Student: What does the starting design look like, and how does it sit? The target is a DUF1896 domain-containing protein from Flavobacterium: MEDLLKEKLWFYIIHNNPDLMFTLQEEYDVLGYLNEKVGSVKSLLEDMLSEDTPQYIIEEICLNILTEDLKPSRFIYLRSLLSEEFEKTYAAFQESGILTYEVINLIESCQPIFEAIGFTKENEEDPTLRNALIGQIADYLS

The binder is a nanobody, numbered sequentially rather than by an antibody scheme: DVQLQASGGGSVQAGGSLRLSCVASQNLLSFHGLGWYRQVPGSQRERVALIGRAGIVYAGSVEGRFTISRDNAKNSIYLQMNNLKPEDSAVYYCRAFSRGSYWGQGTQVTVSS

In silico complex, binder last:
């Protein structure tokens, strides 16, 4: 069970938080991170197994717990914003195969805005945040 | 700091019905799973019903007789218990999954023959 959760958590990170993926790879800390995170739900996983909970339910509940602090994703948000407000640039990055790399660079460029305004489930729809990020993306692309 | 308040227990004759309720201190949509469990003195706690995203599971001994449900507007989870049997007598607990597992206080169900 623990190894399966580590594999699924890593797969989630690769697709939803590739900025974290690259950080962990650069620091040689992928296994350490996965071991620590999955270890934090080990007692709950064992309790649910002892209660004869079906494996697919245990997996779902534990993975949702493990990914809770990875949401909302700055990568997903900025990729969508680029797609919606900078359509030609998005298509060019996608066709040339550099989209993921450029969106990760945008996360770094936008870091002061994310820190000053915040980025939480409660403010994902905040137009002040959205407009500030659009301006920063425009500056980045110029 | 999840709090769950269970109620609706009582005494009934075999073949009767009861409806258990559990009110949560926060929005039910914020939980990753919700369930009802029961315990007879001297035995381990048994899963009765559990709602996850992937669906609902019941203990074999209650399938077809018990129904778990929720009302998001009232932050409430229910267990409708029909065709009750003496072996259903137990303390019933609600449970929620968030960053961990949280239990309500028990409510006693007693079924007499």
């Amino acid at each position: 069970m623990e190894d399966l959760l580590k594999e699924k958590l890593w797969f989630y990170i690769i697709h939803n938080n590739p900025d974290l993926m690259f950080t962990l790879q650069e620091e040689y800390d992928v296994l350490g991170y996965l071991n620590e995170k999955v270890g934090s739900v080990k007692s709950l996983l064992e309790d649910m197994l002892s209660e004869d909970t079906p494996q697919y339910i245990i997996e779902e509940i534990c993975l949702n717990i493990l990914t809770e602090d990875l949401k909302p994703s700055r990568f997903i948000y900025l990729r969508s914003l680029l797609s919606e407000e900078f359509e030609k640039t998005y298509a060019a990055f996608q066709e040339s195969g550099i989209l993921t790399y450029e969106v990760i660079n945008l996360i770094e460029s936008c870091q002061p805005i994310f820190e000053a305004i915040g980025f939480t489930k409660e403010n994902e729809e905040d137009p002040t945040l959205r407009n500030a990020l659009i301006g920063q993306i425009a500056d980045y692309l110029s | 700091d999840v709090q769950l308040q269970a109620s609706g227990g009582g005494s009934v004759q075999a073949g009767g019905s009861l409806r258990l309720s559990c009110v949560a201190s926060q929005n039910l949509l914020s939980f990753h799973g919700l369930g009802w469990y029961r315990q007879v003195p001297g035995s381990q706690r048994e899963r009765v019903a559990l709602i996850g995203r992937a669906g609902i599971v019941y203990a074999g001994s209650v399938e077809g007789r018990f129904t778990i449900s929720r009302d998001n507007a009232k932050n409430s989870i229910y267990l409708q218990m029909n065709n009750l049997k003496p072996e259903d007598s137990a303390v019933y607990y609600c449970r929620a999954f968030s960053r961990g597992s949280y239990w309500g206080q028990g409510t006693q169900v007693t079924v007499s023959s």

Tutor: It lies against a largely helical, acidic surface. Binder F97 in CDR3 rests on target L44, M48 and I61, while CDR2 covers target P54, Y56, I57 and E60. Binder H32 hydrogen-bonds to target E68, and binder R95 forms a salt bridge with target E51. From the framework, Y37 and R47 reach target E51 and D52. All structures and outcomes here are computed predictions, unconfirmed by experiment.

Student: Each step mutates the best design so far, the parent. What do H32T and R95Y do?

Tutor: They make binding much less likely, by the model. They remove the histidine that meets target N64, I65 and E68, and the charge that pairs with target E51. The variant cannot be placed reliably, so its contacts are unknown, and either loss could be responsible.

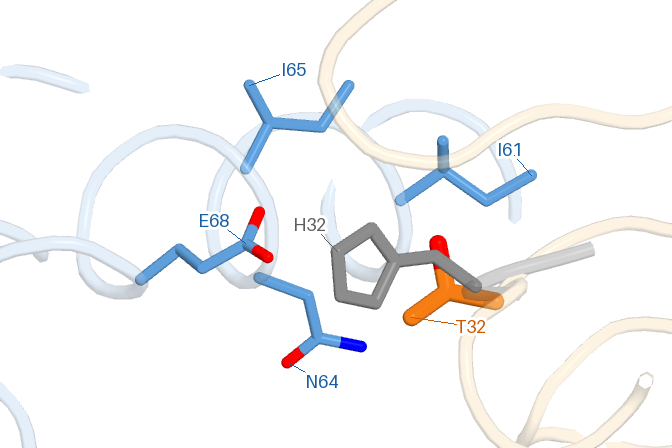
Binder H32T, overlaid on the parent's pose, with the old side chain gray, the new orange, and target I61, N64, I65 and E68 blue. Throughout, dashed lines are the polar contacts of just the one model drawn; the text counts only contacts that most of the models share.

Student: What about R53E and G55N in CDR2?

Tutor: The model rates this design more likely to bind, and it becomes the parent. Binder E53 keeps the backbone hydrogen bond to target E60 and adds a bond to target N64. Where glycine only grazed target I57, binder N55 lies against target Y56, I57 and E60, bonding to E60 through both backbone and side chain. Its amide plausibly suits that carboxylate, though either mutation may contribute.

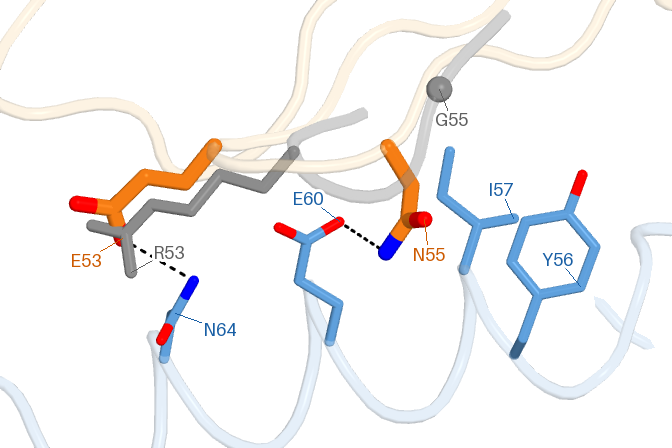
Binder R53E and G55N with target Y56, I57, E60 and N64.

Student: And E53F with N55H, at the same positions?

Tutor: That pair is less likely to bind, by the model. Phenylalanine cannot make the hydrogen bond to target N64. Histidine still touches target Y56 and bonds to E60, but loses the backbone bond and the packing against target I57 and E60, perhaps because its ring fits less neatly.

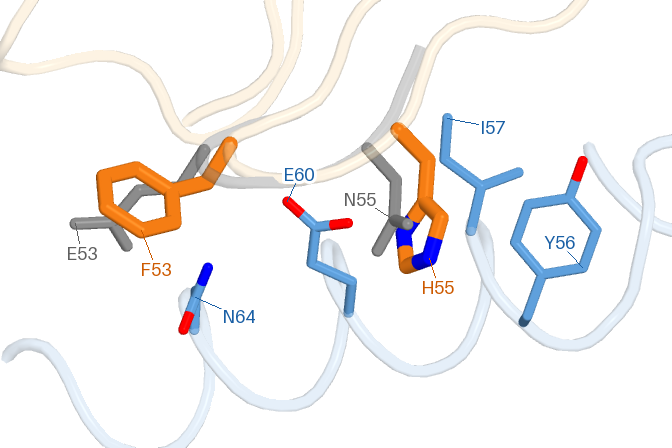
Binder E53F and N55H beside target Y56, I57, E60 and N64.

Student: How do H32Y and G33D in CDR1 fare?

Tutor: Predicted binding becomes far less likely. Binder Y32 bonds to target K121, giving up I65 and E68. Binder D33 touches target I61 and bonds to N64, but brings a negative charge near target E60. Binder L50 and N55 also lose contacts, so the new bonds may come at the cost of repulsion and a disturbed CDR2.

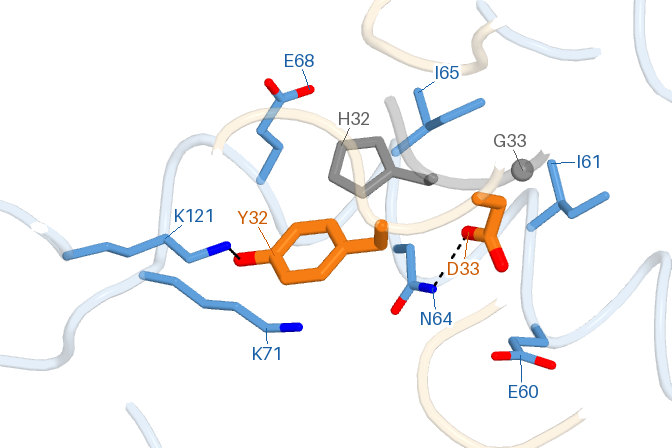
Binder H32Y and G33D among target E60, I61, N64, I65, E68 and K121.

Student: What happens with N55P and R99V?

Tutor: The model finds binding much less likely. Proline keeps the packing on target Y56, I57 and E60, but has neither a backbone NH nor an amide to donate, and both bonds to E60 vanish. Binder E53 now sits near that same acid, which may add repulsion. Binder V99, like the arginine, only brushes the target.

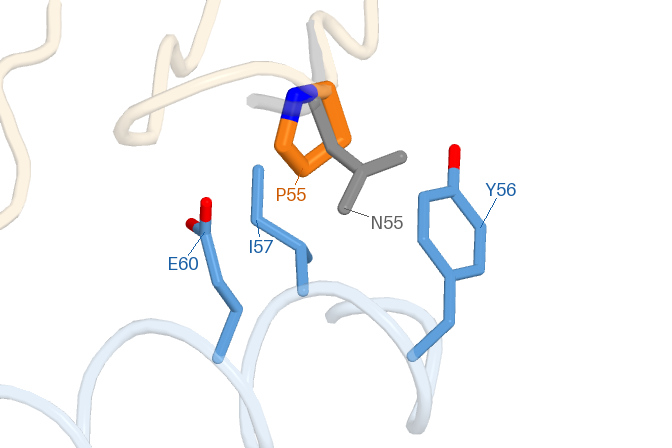
Binder N55P against target Y56, I57 and E60.

Student: And R95L with S98A in CDR3?

Tutor: This variant is far less likely to bind, by the model. Leucine loses the salt bridge to target E51 and finds no lasting contact, while binder position 98 skims target L44 and I65 as before. Binder Y37 picks up a hydrogen bond to target E51, apparently a poor substitute for the charge pair.

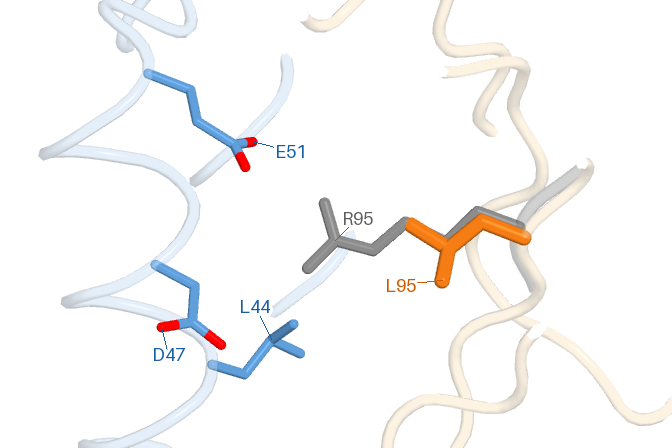
Binder R95L near target L44, D47 and E51.

Student: What of L50I and R95G?

Tutor: They lower the modelled likelihood of binding. Isoleucine covers target I57 and I61 as leucine does, but glycine leaves target E51 without its salt bridge, and binder F97 comes away from target I61. The arginine again looks important, though it is never changed alone.

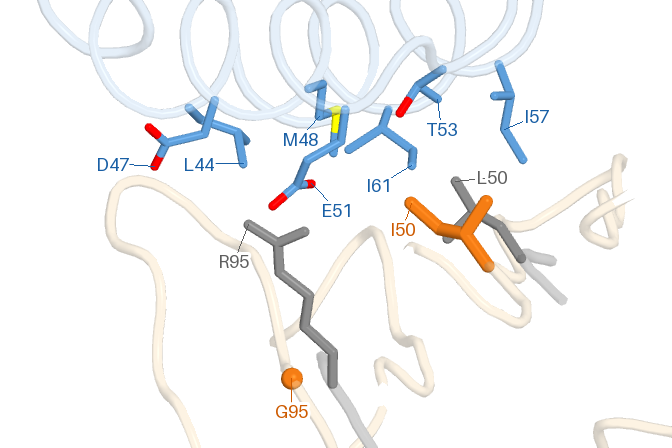
Binder L50I and R95G with target M48, E51, I57 and I61.

Student: How about N55V and I56L?

Tutor: By the model, binding is less likely. Valine retains the backbone bond to target E60, but loses the side-chain bond and the contact with target I57. Binder position 56 goes from grazing target Y56 to no stable contact. Binder L50 and V57 lose some packing too, suggesting a looser CDR2.

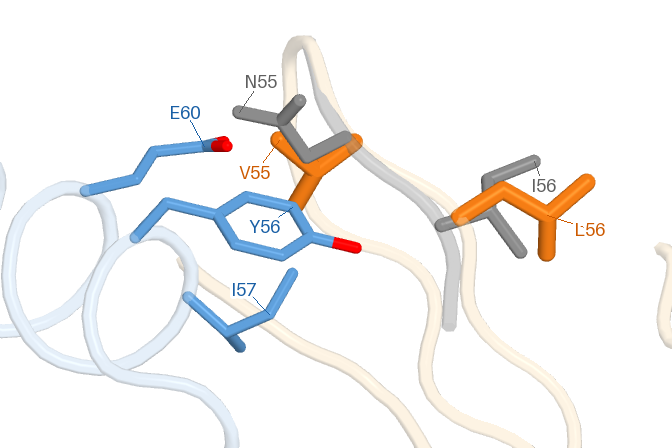
Binder N55V and I56L beside target Y56, I57 and E60.

Student: What do I56V and G100R give?

Tutor: A design more likely to bind, by the model, and the new parent. Both positions remain marginal: binder V56 brushes target Y56 and now I57, and binder R100, like the glycine, skims target L44. Elsewhere, binder R47 gains hydrogen bonds to target T53 and the backbone of E51. Extra positive charge may suit this acidic target, but the mutated residues' own contacts do not explain the gain.

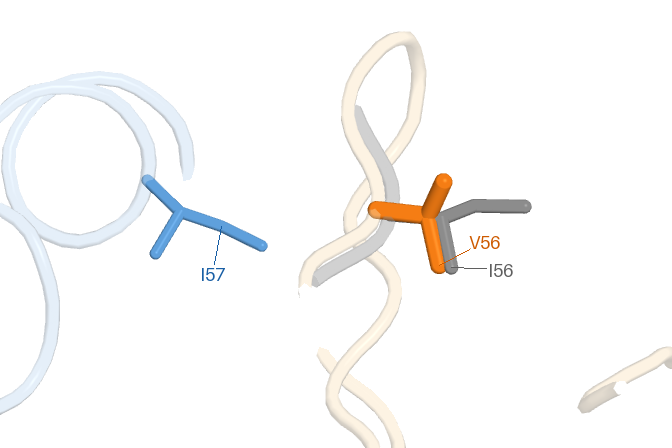
Binder I56V next to target I57.

Student: What follows from L50F and N55D?

Tutor: The predicted chance of binding falls sharply. Phenylalanine still meets target I57 and I61, but aspartate replaces a hydrogen-bond donor with a negative charge beside target E60. Binder R47 also loses its bonds to target E51, D52 and T53. Repulsion and the larger ring could both play a part.

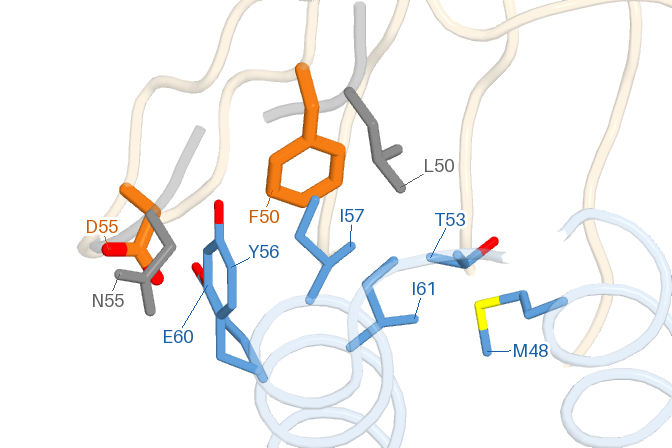
Binder L50F and N55D among target T53, Y56, I57, E60 and I61.

Student: And G33Y with E53I?

Tutor: Binding is much less likely, by the model, which finds no dependable pose. In the parent, binder G33 lies just within reach of target I61, so tyrosine may lack room. Isoleucine also cannot reproduce glutamate's hydrogen bond to target N64.

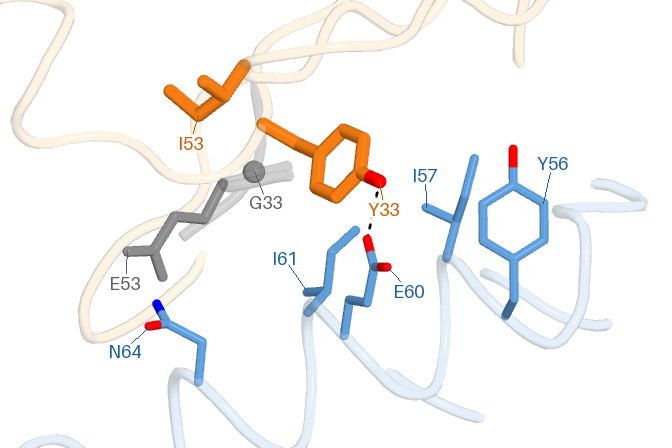
Binder G33Y and E53I with target E60, I61 and N64.

Student: What if N55D comes with R95T?

Tutor: The model judges that far less likely to bind. No trustworthy arrangement emerges, but the chemistry suggests two costs: aspartate would face target E60 with a like charge, and threonine cannot keep the salt bridge to target E51.

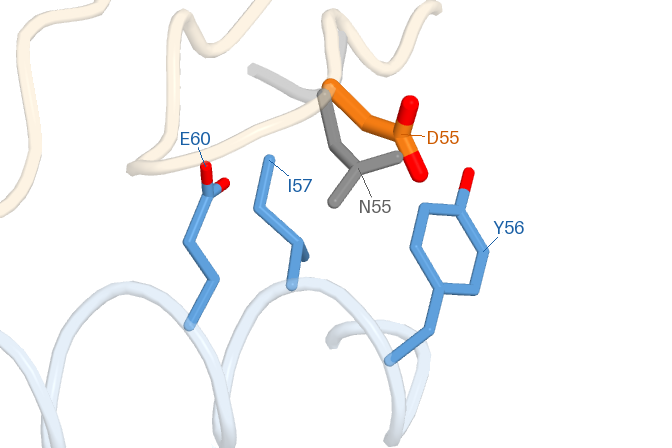
Binder N55D, overlaid on the parent's pose, near target Y56, I57 and E60.

Student: How do A54I and R99Y compare with the parent?

Tutor: They leave binding about as likely, by the model, so the parent stays. Binder position 54 bonds to target E60 through its backbone, which isoleucine preserves. The parent's R99 bonds to target S40 but lies near the positive target K37. Tyrosine trades both for packing on target S40, V41 and I65, perhaps an even exchange.

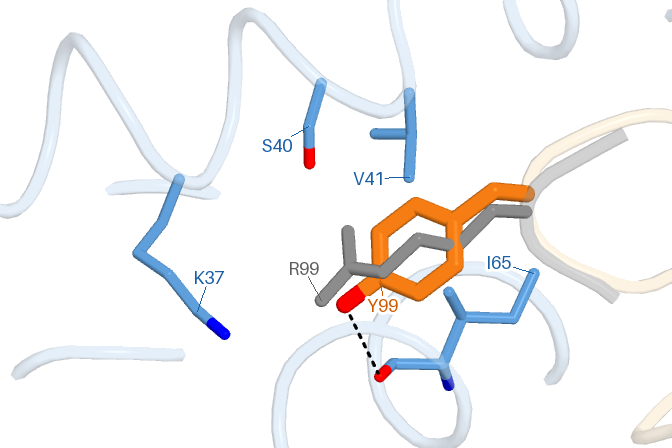
Binder R99Y with target K37, S40, V41 and I65.

Student: What about L50P and S101D?

Tutor: This design is predicted to be much less likely to bind, and its placement is unresolved. Binder L50 normally covers target I57 and I61, and proline could both shrink that contact and distort the binder's strand. Binder S101 only grazes target L44, though an added acid may also be unwelcome.

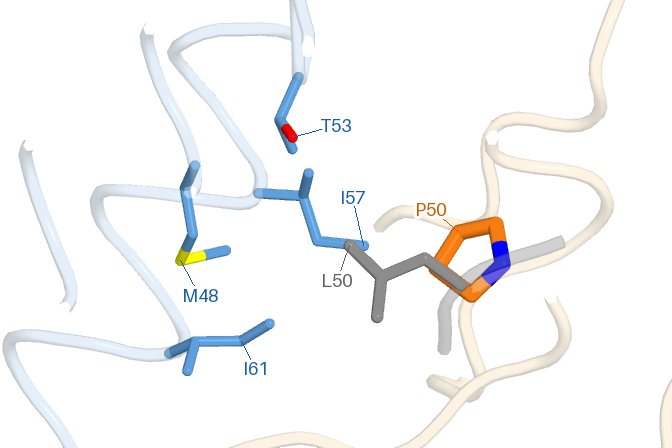
Binder L50P, overlaid on the parent's pose, with target M48, T53, I57 and I61.

Student: And R99Y paired with A54V?

Tutor: The modelled likelihood of binding is essentially unchanged, and neither mutation is kept. Valine preserves the backbone bond to target E60. Tyrosine again replaces arginine's bond to target S40 with packing on S40, V41 and I65, and here also bonds to the backbone of target I65, without evident benefit.

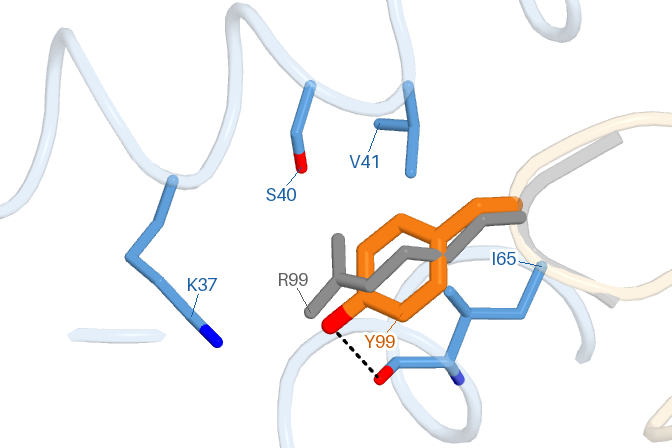
Binder R99Y beside target K37, S40, V41 and I65.

Student: What comes of A54N and V57R?

Tutor: Binding becomes far less likely, by the model. Binder N54 keeps the backbone bond to target E60, and binder R57 touches target P54 and I57 as valine does, so the local contacts explain little. Elsewhere, binder R47 loses its bonds to target E51 and T53, and binder N55 its backbone bond to target E60. The larger side chains may shift the fit.

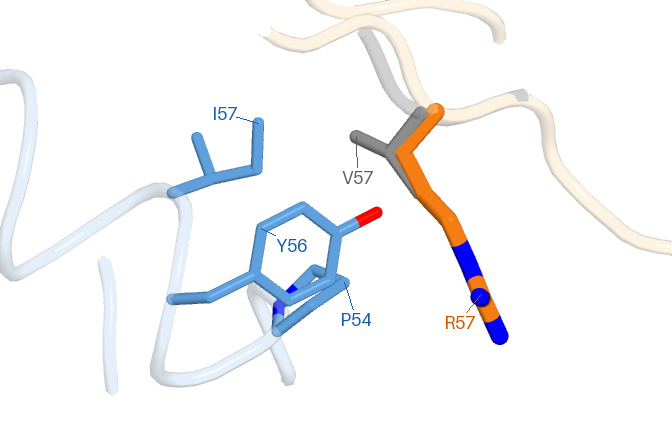
Binder V57R against target P54, Y56 and I57.

Student: How does the step with E53D and S98G turn out?

Tutor: It is less likely to bind, by the model. Aspartate keeps the bonds to target E60 and N64, and glycine still skims target L44 and I65. Binder H32 loses packing on target E68 and binder R47 its bond to target D52, while binder Y37 and R95 gain contacts. These mixed changes give no clear cause.

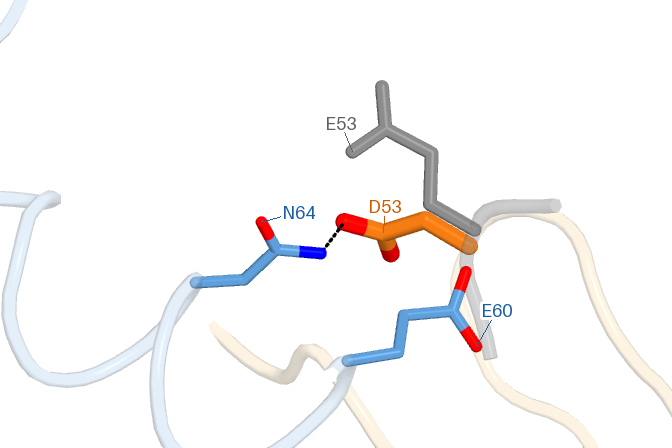
Binder E53D with target E60 and N64.

Student: Which design is best overall?

Tutor: The one carrying R53E, G55N, I56V and G100R: DVQLQASGGGSVQAGGSLRLSCVASQNLLSFHGLGWYRQVPGSQRERVALIGEANVVYAGSVEGRFTISRDNAKNSIYLQMNNLKPEDSAVYYCRAFSRRSYWGQGTQVTVSS

It is more likely to bind than the start, by the model, and its predicted interface is moderately confident.

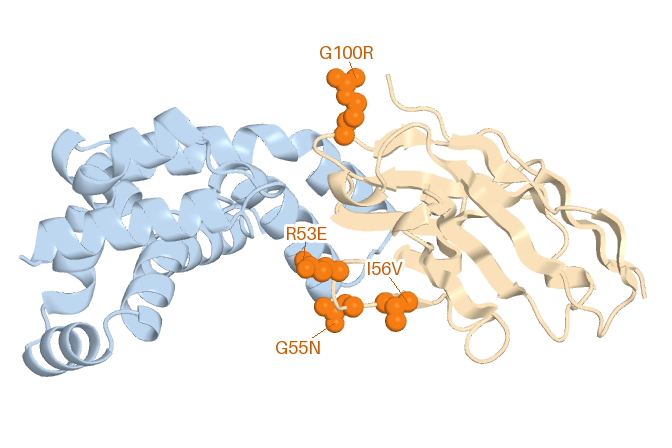
The final complex, with the target pale blue, the binder pale orange, and the side chains changed by R53E, G55N, I56V and G100R as orange spheres.

Student: So what does this target want from a binder?

Tutor: The predictions favor a hydrophobic center ringed by partners for the target's acids. Binder L50, V57 and F97 supply nonpolar cover for target L44, M48, P54, I57 and I61. Around them, binder R95 offers a positive charge to target E51, binder H32 bonds to target E68, and binder R47 holds the target's E51 to T53 stretch. Target E60 takes hydrogen bonds from the CDR2 backbone and the neutral amide of binder N55, while binder E53 reaches target N64.

Binder position 54 tolerates valine or isoleucine alongside tyrosine at 99. Because mutations come in pairs, individual blame is an inference, but the predictions favor keeping binder H32, N55 and R95, leaving position 33 small, and avoiding proline at 50 or 55, arginine at 57, and acids at 33 or 55, where they face target E60.